The surface this binder covers is a patch of β-strands and connecting loops on a ricin B lectin domain-containing protein from Streptomyces. The strands present aromatic and aliphatic side chains, with an acidic loop on one side and a loop of small, mostly polar residues on the other. The binder is a 63-residue minibinder with three helices. All the complexes here are computer models, and every binding outcome is predicted from them, not measured.

Target sequence: MVTLAAVTQQVAIAGDATAASSYVLRGWKNVATGYCLDSNAAGDVYTRPCSSGVNNFQRWKVSLTGAVEDYRFFELQNYATGLCLESNAWNAVYTHACTRGNNQTWVSRKLDHGYIFTNNATSKVLDSNADQKVYTHGYNAGNFQQWISLNY

Starting binder: SVAELLMLVKKNFSDPKDIRIMADYLFDLANEMVAKNGAPSEEDFKIVKEELLKKIEEYKKSQ

Co-folded model of the target and the binder:
């Protein structure tokens, strides 16, 4: 099984209070729809057809902040805008200035078809639909909640 | 936060298998919390933590 550690560079040295800042760049394709996680300078988040060329709005800096076995804790920063993926108690997903806060920390685990991303603050899972909307929802193991890593 | 509860599980065990079992239980608790409450509060996370610690102790005794 390919772990998130194999997709992302190992970050923090165990026991070090200062977080390492290494990262990798990834696209995230929704298993159910085949669309890629995308954003804009206004902070809107949605999915769009995965770009065949370089599209920095569909590239996300994955910065590991911790790990427990197969679970990875990380931030997702849009490469084009520099804004971090965030969610809240109202299920909205958007990007905002990076804070290292719990609402901008995501916990991933690999499932059968892809990775799920659980919001650290809300316990809800990054989700999408056929209308290209992105939000969080309670975990359901469905393909709309699973994301495939793309090497950009 | 979910990551804090995962770290709590890690602190209680040295065997990766035990950590994975209890982390899976943590996510079951968290999923139930979201299903019942919608938007989890700090109090909801406290309840999950208490239940998790109880399950950790029960699991250790069964080993």
């Amino acid at each position: 099984m390919v772990t998130l550690a194999a997709v992302t560079q190992q970050v923090a040295i165990a026991g070090d209070a200062t977080a390492a800042s290494s990262y990798v760049l990834r696209g995230w394709k929704n298993v159910a729809t085949g669309y890629c996680l995308d954003s804009n300078a206004a902070g809107d988040v949605y999915t769009r057809p995965c770009s065949s060329g370089v599209n920095n709005f569909q590239r996300w800096k994955v910065s590991l902040t911790g790990a427990v076995e197969d679970y990875r804790f990380f931030e997702l920063q849009n490469y084009a805008t520099g804004l971090c993926l965030e969610s809240n108690a109202w299920n909205a997903v958007y990007t905002h200035a990076c804070t290292r806060g719990n609402n901008q920390t995501w916990v991933s685990r690999k499932l059968d078809h892809g990775y799920i991303f659980t919001n650290n603050a809300t316990s809800k899972v990054l989700d999408s639909n056929a209308d290209q909307k992105v939000y969080t929802h309670g975990y359901n193991a469905g393909n709309f909640q699973q994301w495939i890593s793309l090497n950009y | 936060s979910v990551a804090e509860l995962l770290m709590l599980v890690k602190k209680n065990f040295s065997d990766p298998k035990d950590i994975r079992i209890m982390a899976d239980y943590l996510f079951d608790l968290a999923n139930e919390m979201v299903a019942k409450n919608g938007a989890p509060s700090e109090e909801d996370f406290k309840i999950v933590k208490e239940e998790l610690l109880k399950k950790i102790e029960e699991y250790k005794k069964s080993q």

In the starting design, the beginning of helix 1 hydrogen-bonds to target N120, and the rest lies against target V68, Y71 and F73. Helix 2 runs from target E69 and D70, past Y71, to S123 and K124. Each mutant is compared with the reference, meaning the best design so far, and mutations are always in the binder.

The first mutant is D24→E/K49→E. Binder D24, in helix 2, hydrogen-bonds to target Y71 and forms a salt bridge with target R109, while K49, in helix 3, has no lasting contact. Predicted binding is stronger, and this becomes the reference. E24 keeps both partners, and E49 still makes no steady contact. The longer acid or the more negative overall charge could be responsible, but the two mutations cannot be separated.

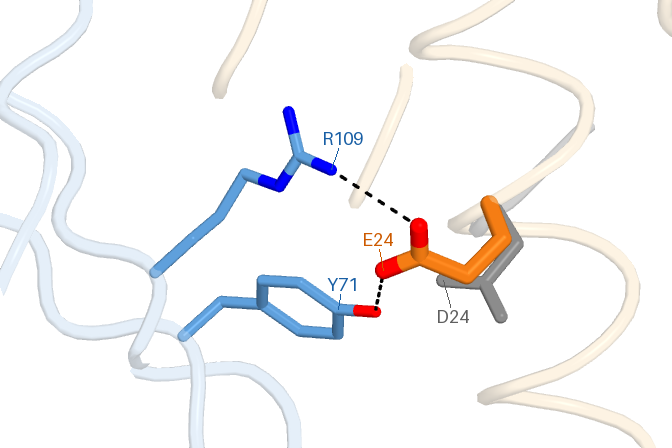
D24→E beside target Y71 and R109, with the old side chain in gray, the new one in orange and target residues in blue. These views use one predicted model apiece and draw its polar contacts as dashes; some don't hold up in repeat predictions, and the text doesn't count them.

L6→A/M7→I alters helix 1, where L6 rests against target V68, Y71 and F73, and M7 against F73. The result is a large predicted loss, so the reference stays. The binder can no longer be placed reliably on the target. Shortening the leucine and swapping flexible methionine for a β-branched residue probably spoils the fit to this hydrophobic patch.

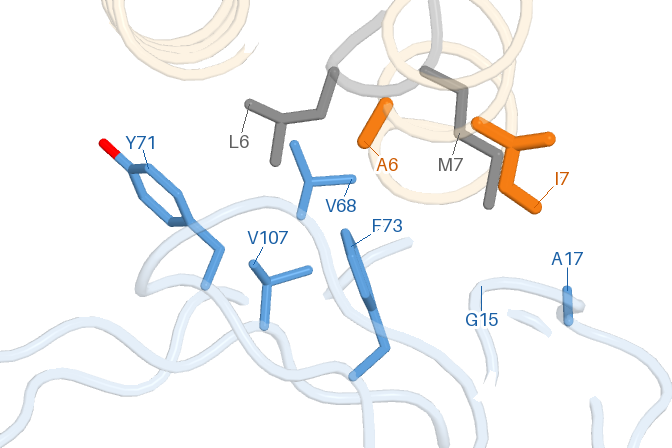
L6→A/M7→I with target V68, Y71, F73 and V107.

M7→Q changes only the methionine lying on target F73. This is a far poorer predicted binder, again without a dependable binding position. Glutamine is about as long as methionine but ends in a polar amide, which suggests that length alone does not satisfy the aromatic ring.

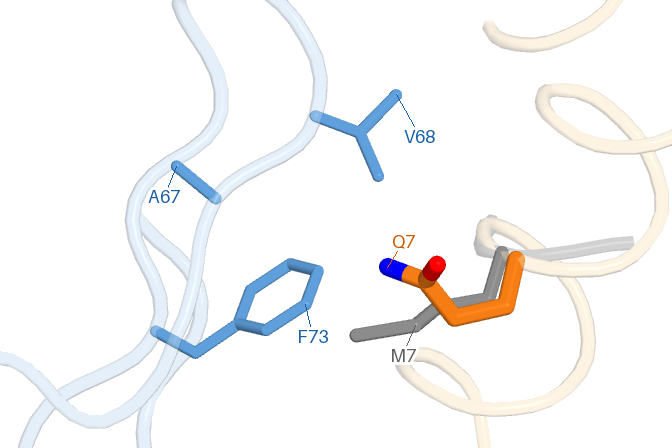
M7→Q overlaid on the reference pose, near target A67, V68 and F73.

R20→H/P40→A replaces an arginine that forms salt bridges with target E69 and D70, and a loop proline that touches target T122. Predicted binding is essentially unchanged, and neither mutation is kept. H20 lies against target E69 and Y71 and hydrogen-bonds to D70, while A40 still reaches T122. The new contacts may make up for the lost salt bridges.

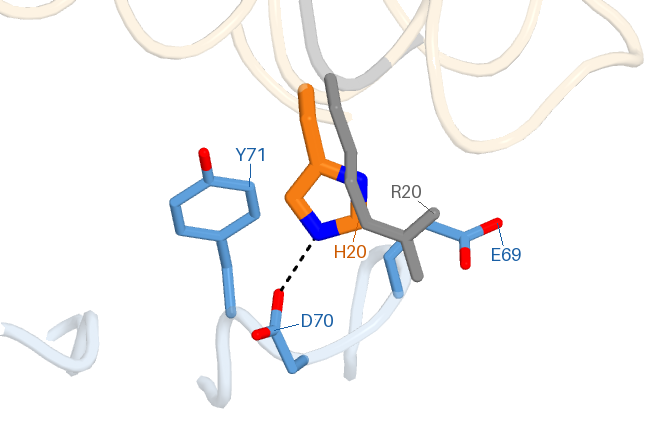
R20→H with target E69, D70 and Y71.

I19→K puts a positive charge where the binder's isoleucine leans on target E69. The mutation is expected to hurt and is dropped. K19 keeps that contact and even adds a salt bridge to E69, so the contacts do not explain the loss. An exposed ion pair may simply not repay the cost of desolvating and ordering a lysine.

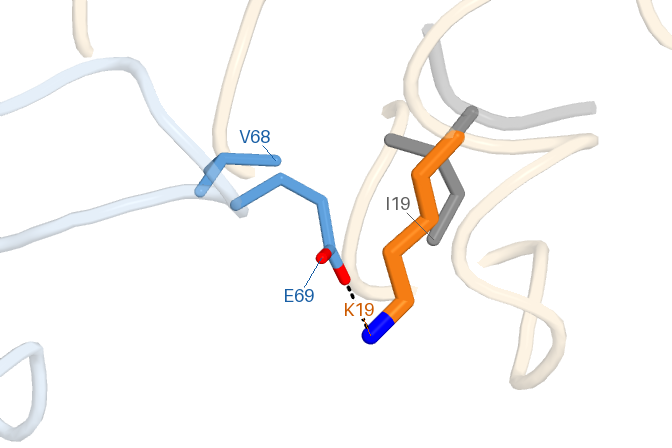
I19→K beside target V68 and E69.

In V2→Y/M7→R, the original valine touches target N120 and S123 and hydrogen-bonds to N120 through its backbone, while the methionine covers target F73. Predicted binding is much weaker, and no trustworthy arrangement of the complex emerges. Tyrosine may be too bulky for the valine's niche, and arginine puts a charge on a nonpolar patch. Either could be enough.

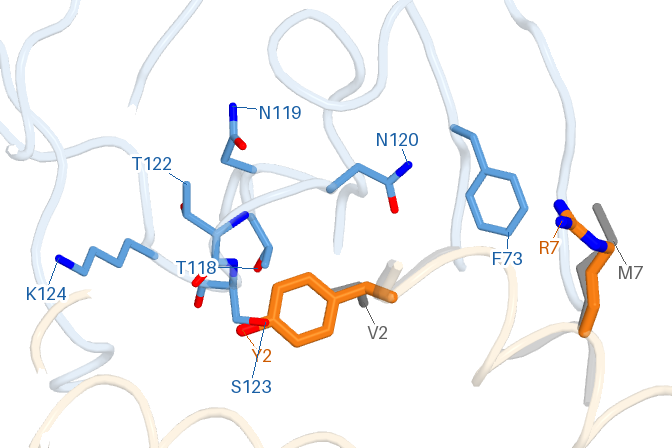
V2→Y/M7→R overlaid on the reference pose, with target F73, T118, N120 and S123.

G38→E adds a side chain in the loop after helix 2, where glycine only grazes target K124. This brings a predicted gain and becomes the new reference. E38 makes a backbone hydrogen bond to K124, binder N31 gains one to the backbone of target Y139, and binder F45 shifts from target A121 to T122. No salt bridge appears, so the benefit may come from how the loop settles.

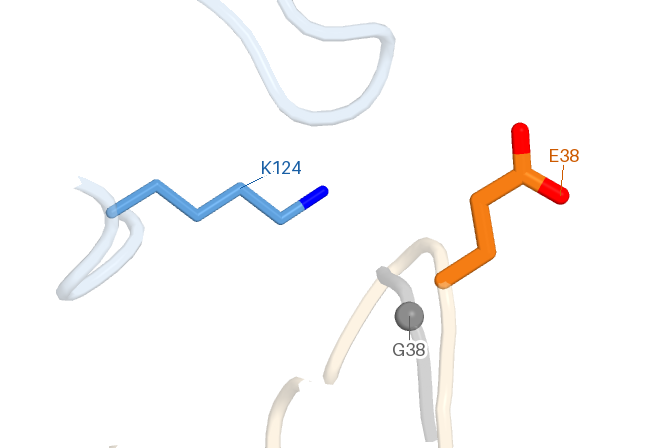
G38→E next to target K124.

P40→N changes the same loop, at a proline now in only marginal contact with target T122. The mutant is far inferior by the score. N40 merely brushes target T122 and K124, the hydrogen bond from binder E38 is gone, and binder F45 slips back to target A121. Since alanine is tolerated here in an earlier pair, the trouble may be the polar side chain more than the missing proline ring.

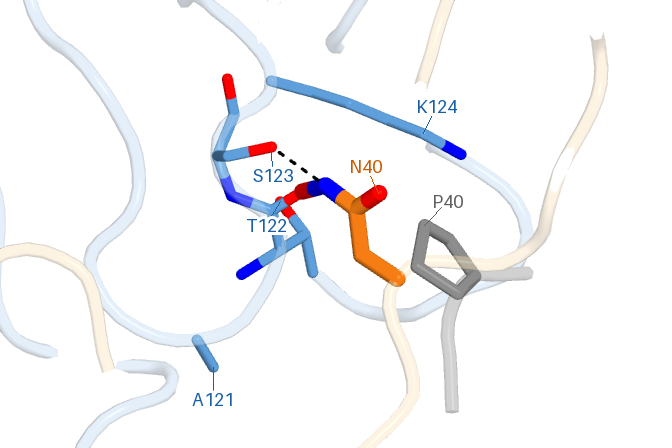
P40→N with target A121, T122, S123 and K124.

F27→M/A30→L sits in helix 2, where F27 contacts target Y71 and R109 and A30 just reaches target S123. The pair is expected to help, and both mutations join the reference. M27 keeps the Y71 contact, and L30 still only skims S123. Elsewhere, binder V2 gains target V107, while binder R20 settles against target E69 and loses its salt bridge to D70. The binder may be seating itself a little differently, though neither mutation can be credited alone.

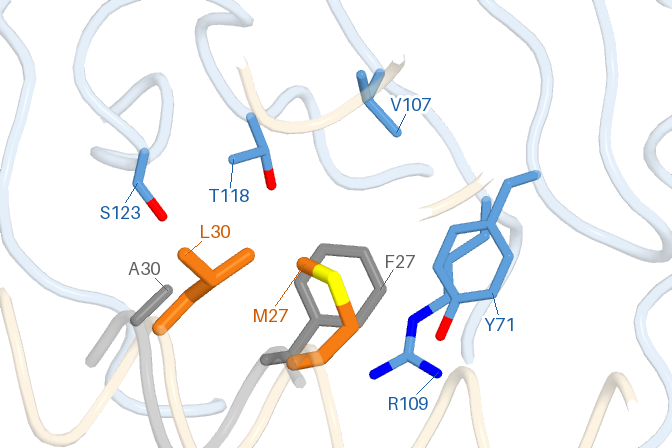
F27→M/A30→L among target Y71, V107, R109, T118 and S123.

E24→H revisits a position that, in this reference, has only a glancing contact with target Y71. The prediction comes out about level, so E24 stays. H24 hydrogen-bonds to target D70 and Y71 and lies against Y71 and R109. A richer set of modeled contacts does not necessarily mean stronger predicted binding.

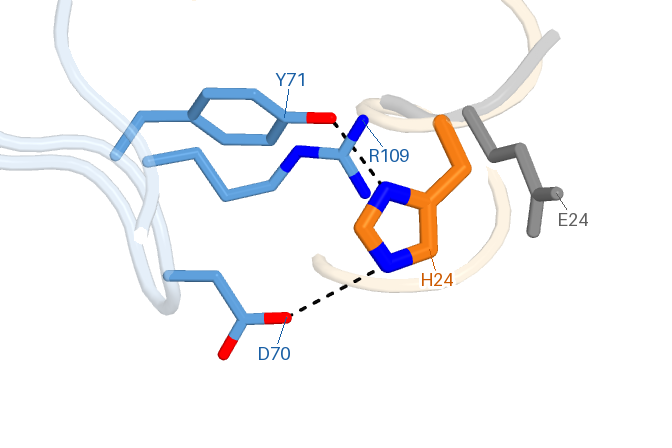
E24→H with target D70, Y71 and R109.

P16→S replaces a proline at the beginning of helix 2 that hardly meets target E69. A large predicted loss follows, and the binder's placement becomes uncertain. So faint a contact cannot account for that. Proline often suits the first turn of a helix, and its job here may be to hold the backbone in shape.

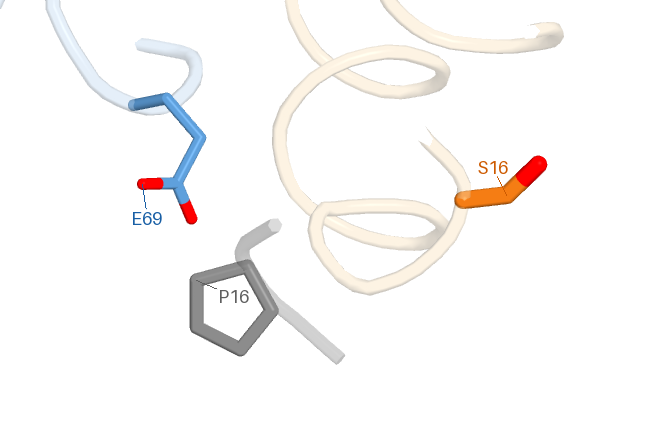
P16→S overlaid on the reference pose, near target E69.

P16→Y/I19→H changes that proline along with the isoleucine resting on target E69. Predicted binding is weaker, and the pair is discarded. Y16 contacts target E69 and D70 and hydrogen-bonds to D70, and H19 contacts target V68 and E69, but binder L6 and M7 both lose V68. The added polar contacts may not compensate for the missing proline and the looser hydrophobic packing.

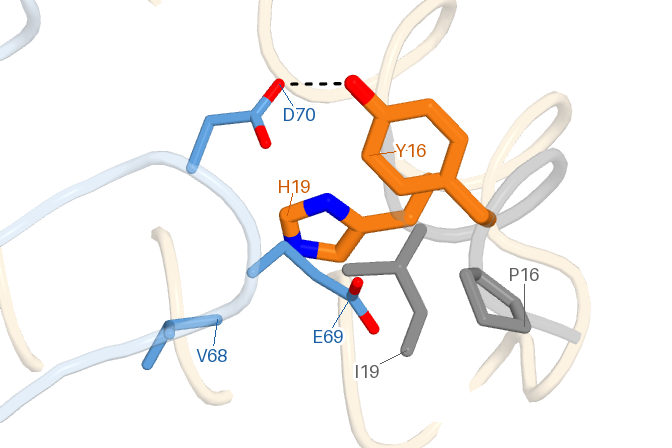
P16→Y/I19→H beside target V68, E69 and D70.

S1→T/P40→T involves the binder's first residue, which touches target N120, and the loop proline at the fringe of target T122. This is a poorer predicted binder than the reference. T1 adds a contact with target N102, and T40 hydrogen-bonds to the backbone of T122, so the contacts offer no clear cause. A cost for polar residues at position 40 would fit the asparagine result, but it is not isolated here.

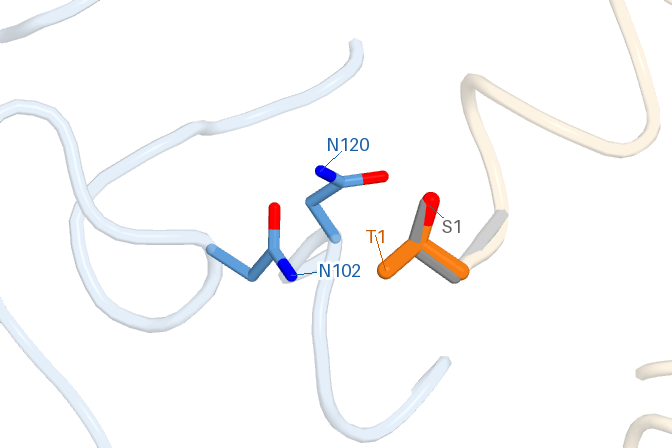
S1→T with target N102 and N120.

S1→M/V2→I enlarges both the serine on target N120 and the valine tucked against target V107, N120 and S123. There is no appreciable predicted change, and the reference stands. Both new residues make backbone hydrogen bonds to N120, and I2 also reaches target T118. The site seems to have room for a slightly larger aliphatic side chain without rewarding it.

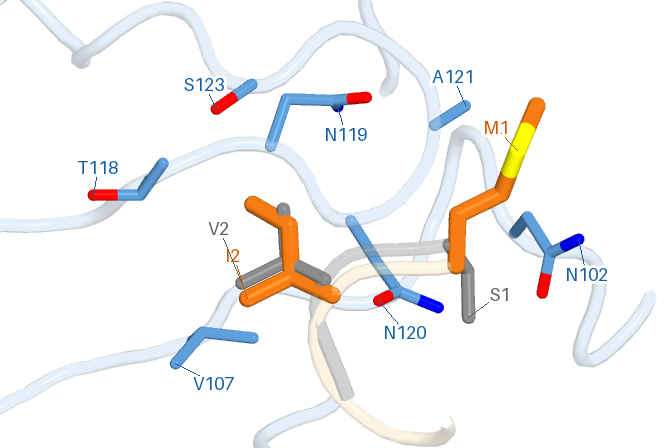
S1→M/V2→I among target N102, V107, T118, N120 and S123.

A3→L/R20→F replaces an alanine that touches target F73 and bonds through its backbone to N120, plus the arginine paired with target E69. The combination is expected to hurt badly. L3 retains the alanine's contacts, but F20 finds no steady partner, binder M7 loses F73, and binder V34 loses target S123. Leucine may crowd the methionine off the ring, and phenylalanine has little to offer an acidic loop.

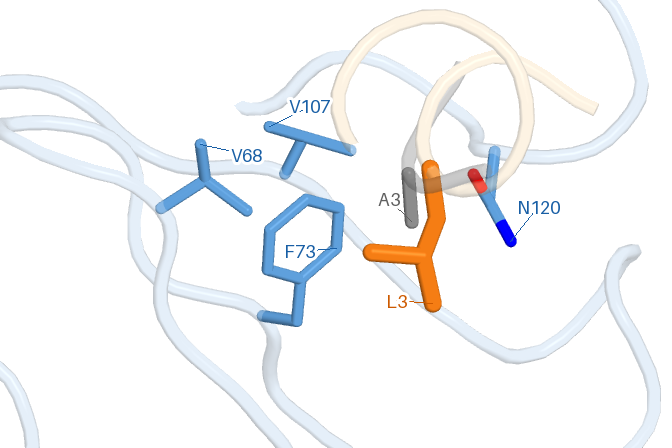
A3→L with target V68, F73, V107 and N120.

V2→S/R20→K exchanges the valine that contacts target V107, N120 and S123, and the arginine bridged to target E69. Predicted binding is far weaker. S2 keeps the backbone hydrogen bonds and adds a hydrogen bond to S123, but loses the valine's packing, while K20 pairs with target D70 instead. The lost nonpolar packing is a plausible cause, although the lysine may contribute.

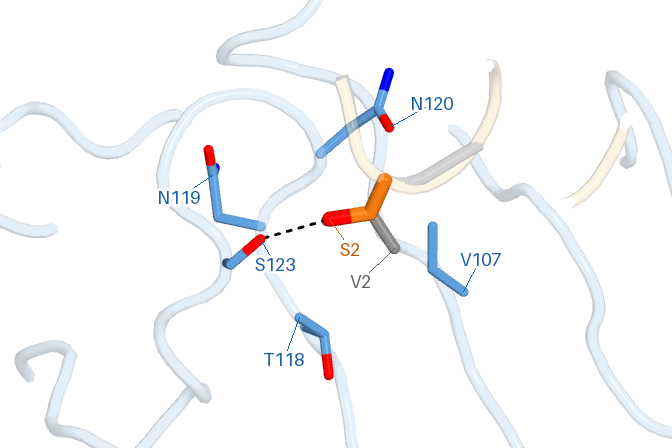
V2→S beside target V107, T118, N120 and S123.

S1→Q/P16→R alters the serine on target N120 and the proline at the edge of target E69. It is greatly inferior by the score, with no reliable placement from which to read contacts. Losing P16 is a reasonable suspect, since P16→S behaves the same way on its own.

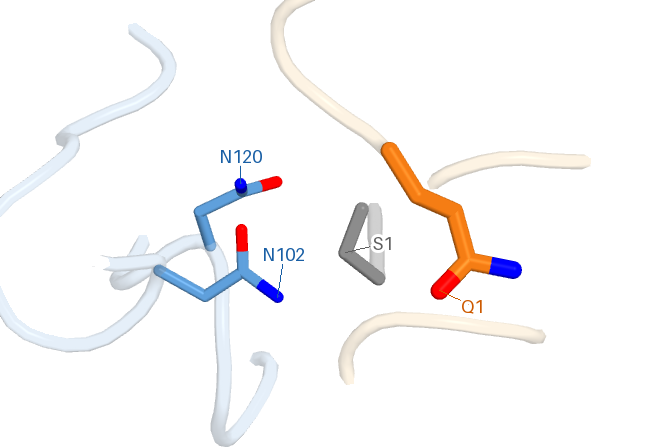
S1→Q overlaid on the reference pose, near target N102 and N120.

The best design overall carries D24→E/F27→M/A30→L/G38→E/K49→E. It is a far better predicted binder than the starting design, and its interface is modeled with confidence.

Final binder: SVAELLMLVKKNFSDPKDIRIMAEYLMDLLNEMVAKNEAPSEEDFKIVEEELLKKIEEYKKSQ

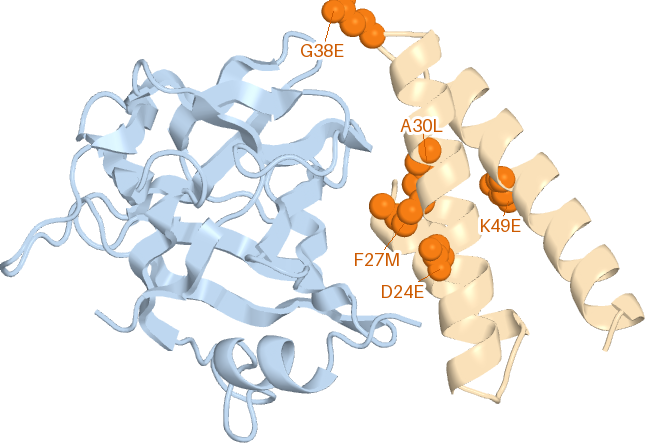
The whole final complex, with the target in pale blue, the binder in pale orange and the side chains that differ from the start as orange spheres.

For this target, the predictions favor a binder whose first helix holds target N120 through backbone hydrogen bonds and covers the strands with well-fitted nonpolar side chains. That means valine or isoleucine at binder position 2, probably a small residue at 3, and leucine at 6 and methionine at 7 over target V68 and F73. In helix 2, they favor proline at 16, isoleucine at 19, and a residue at 20 that engages the acidic loop, such as arginine or perhaps histidine. Binder A23 and M27 cover target Y71, and V34 meets target S123 and K124. Glutamate at 38 is the one predicted gain traced to a single mutation, while E24 with E49, and M27 with L30, are supported only as pairs.

The predictions argue against polar or charged replacements for binder M7, lysine at 19, any of the tested replacements for P16, and polar residues at 40. Serine or tyrosine at 2 and phenylalanine or lysine at 20 also look risky, though they appear only in double mutants. Extra hydrogen bonds and salt bridges repeatedly bring no predicted gain here, so they are a poor reason to give up existing nonpolar packing or a proline.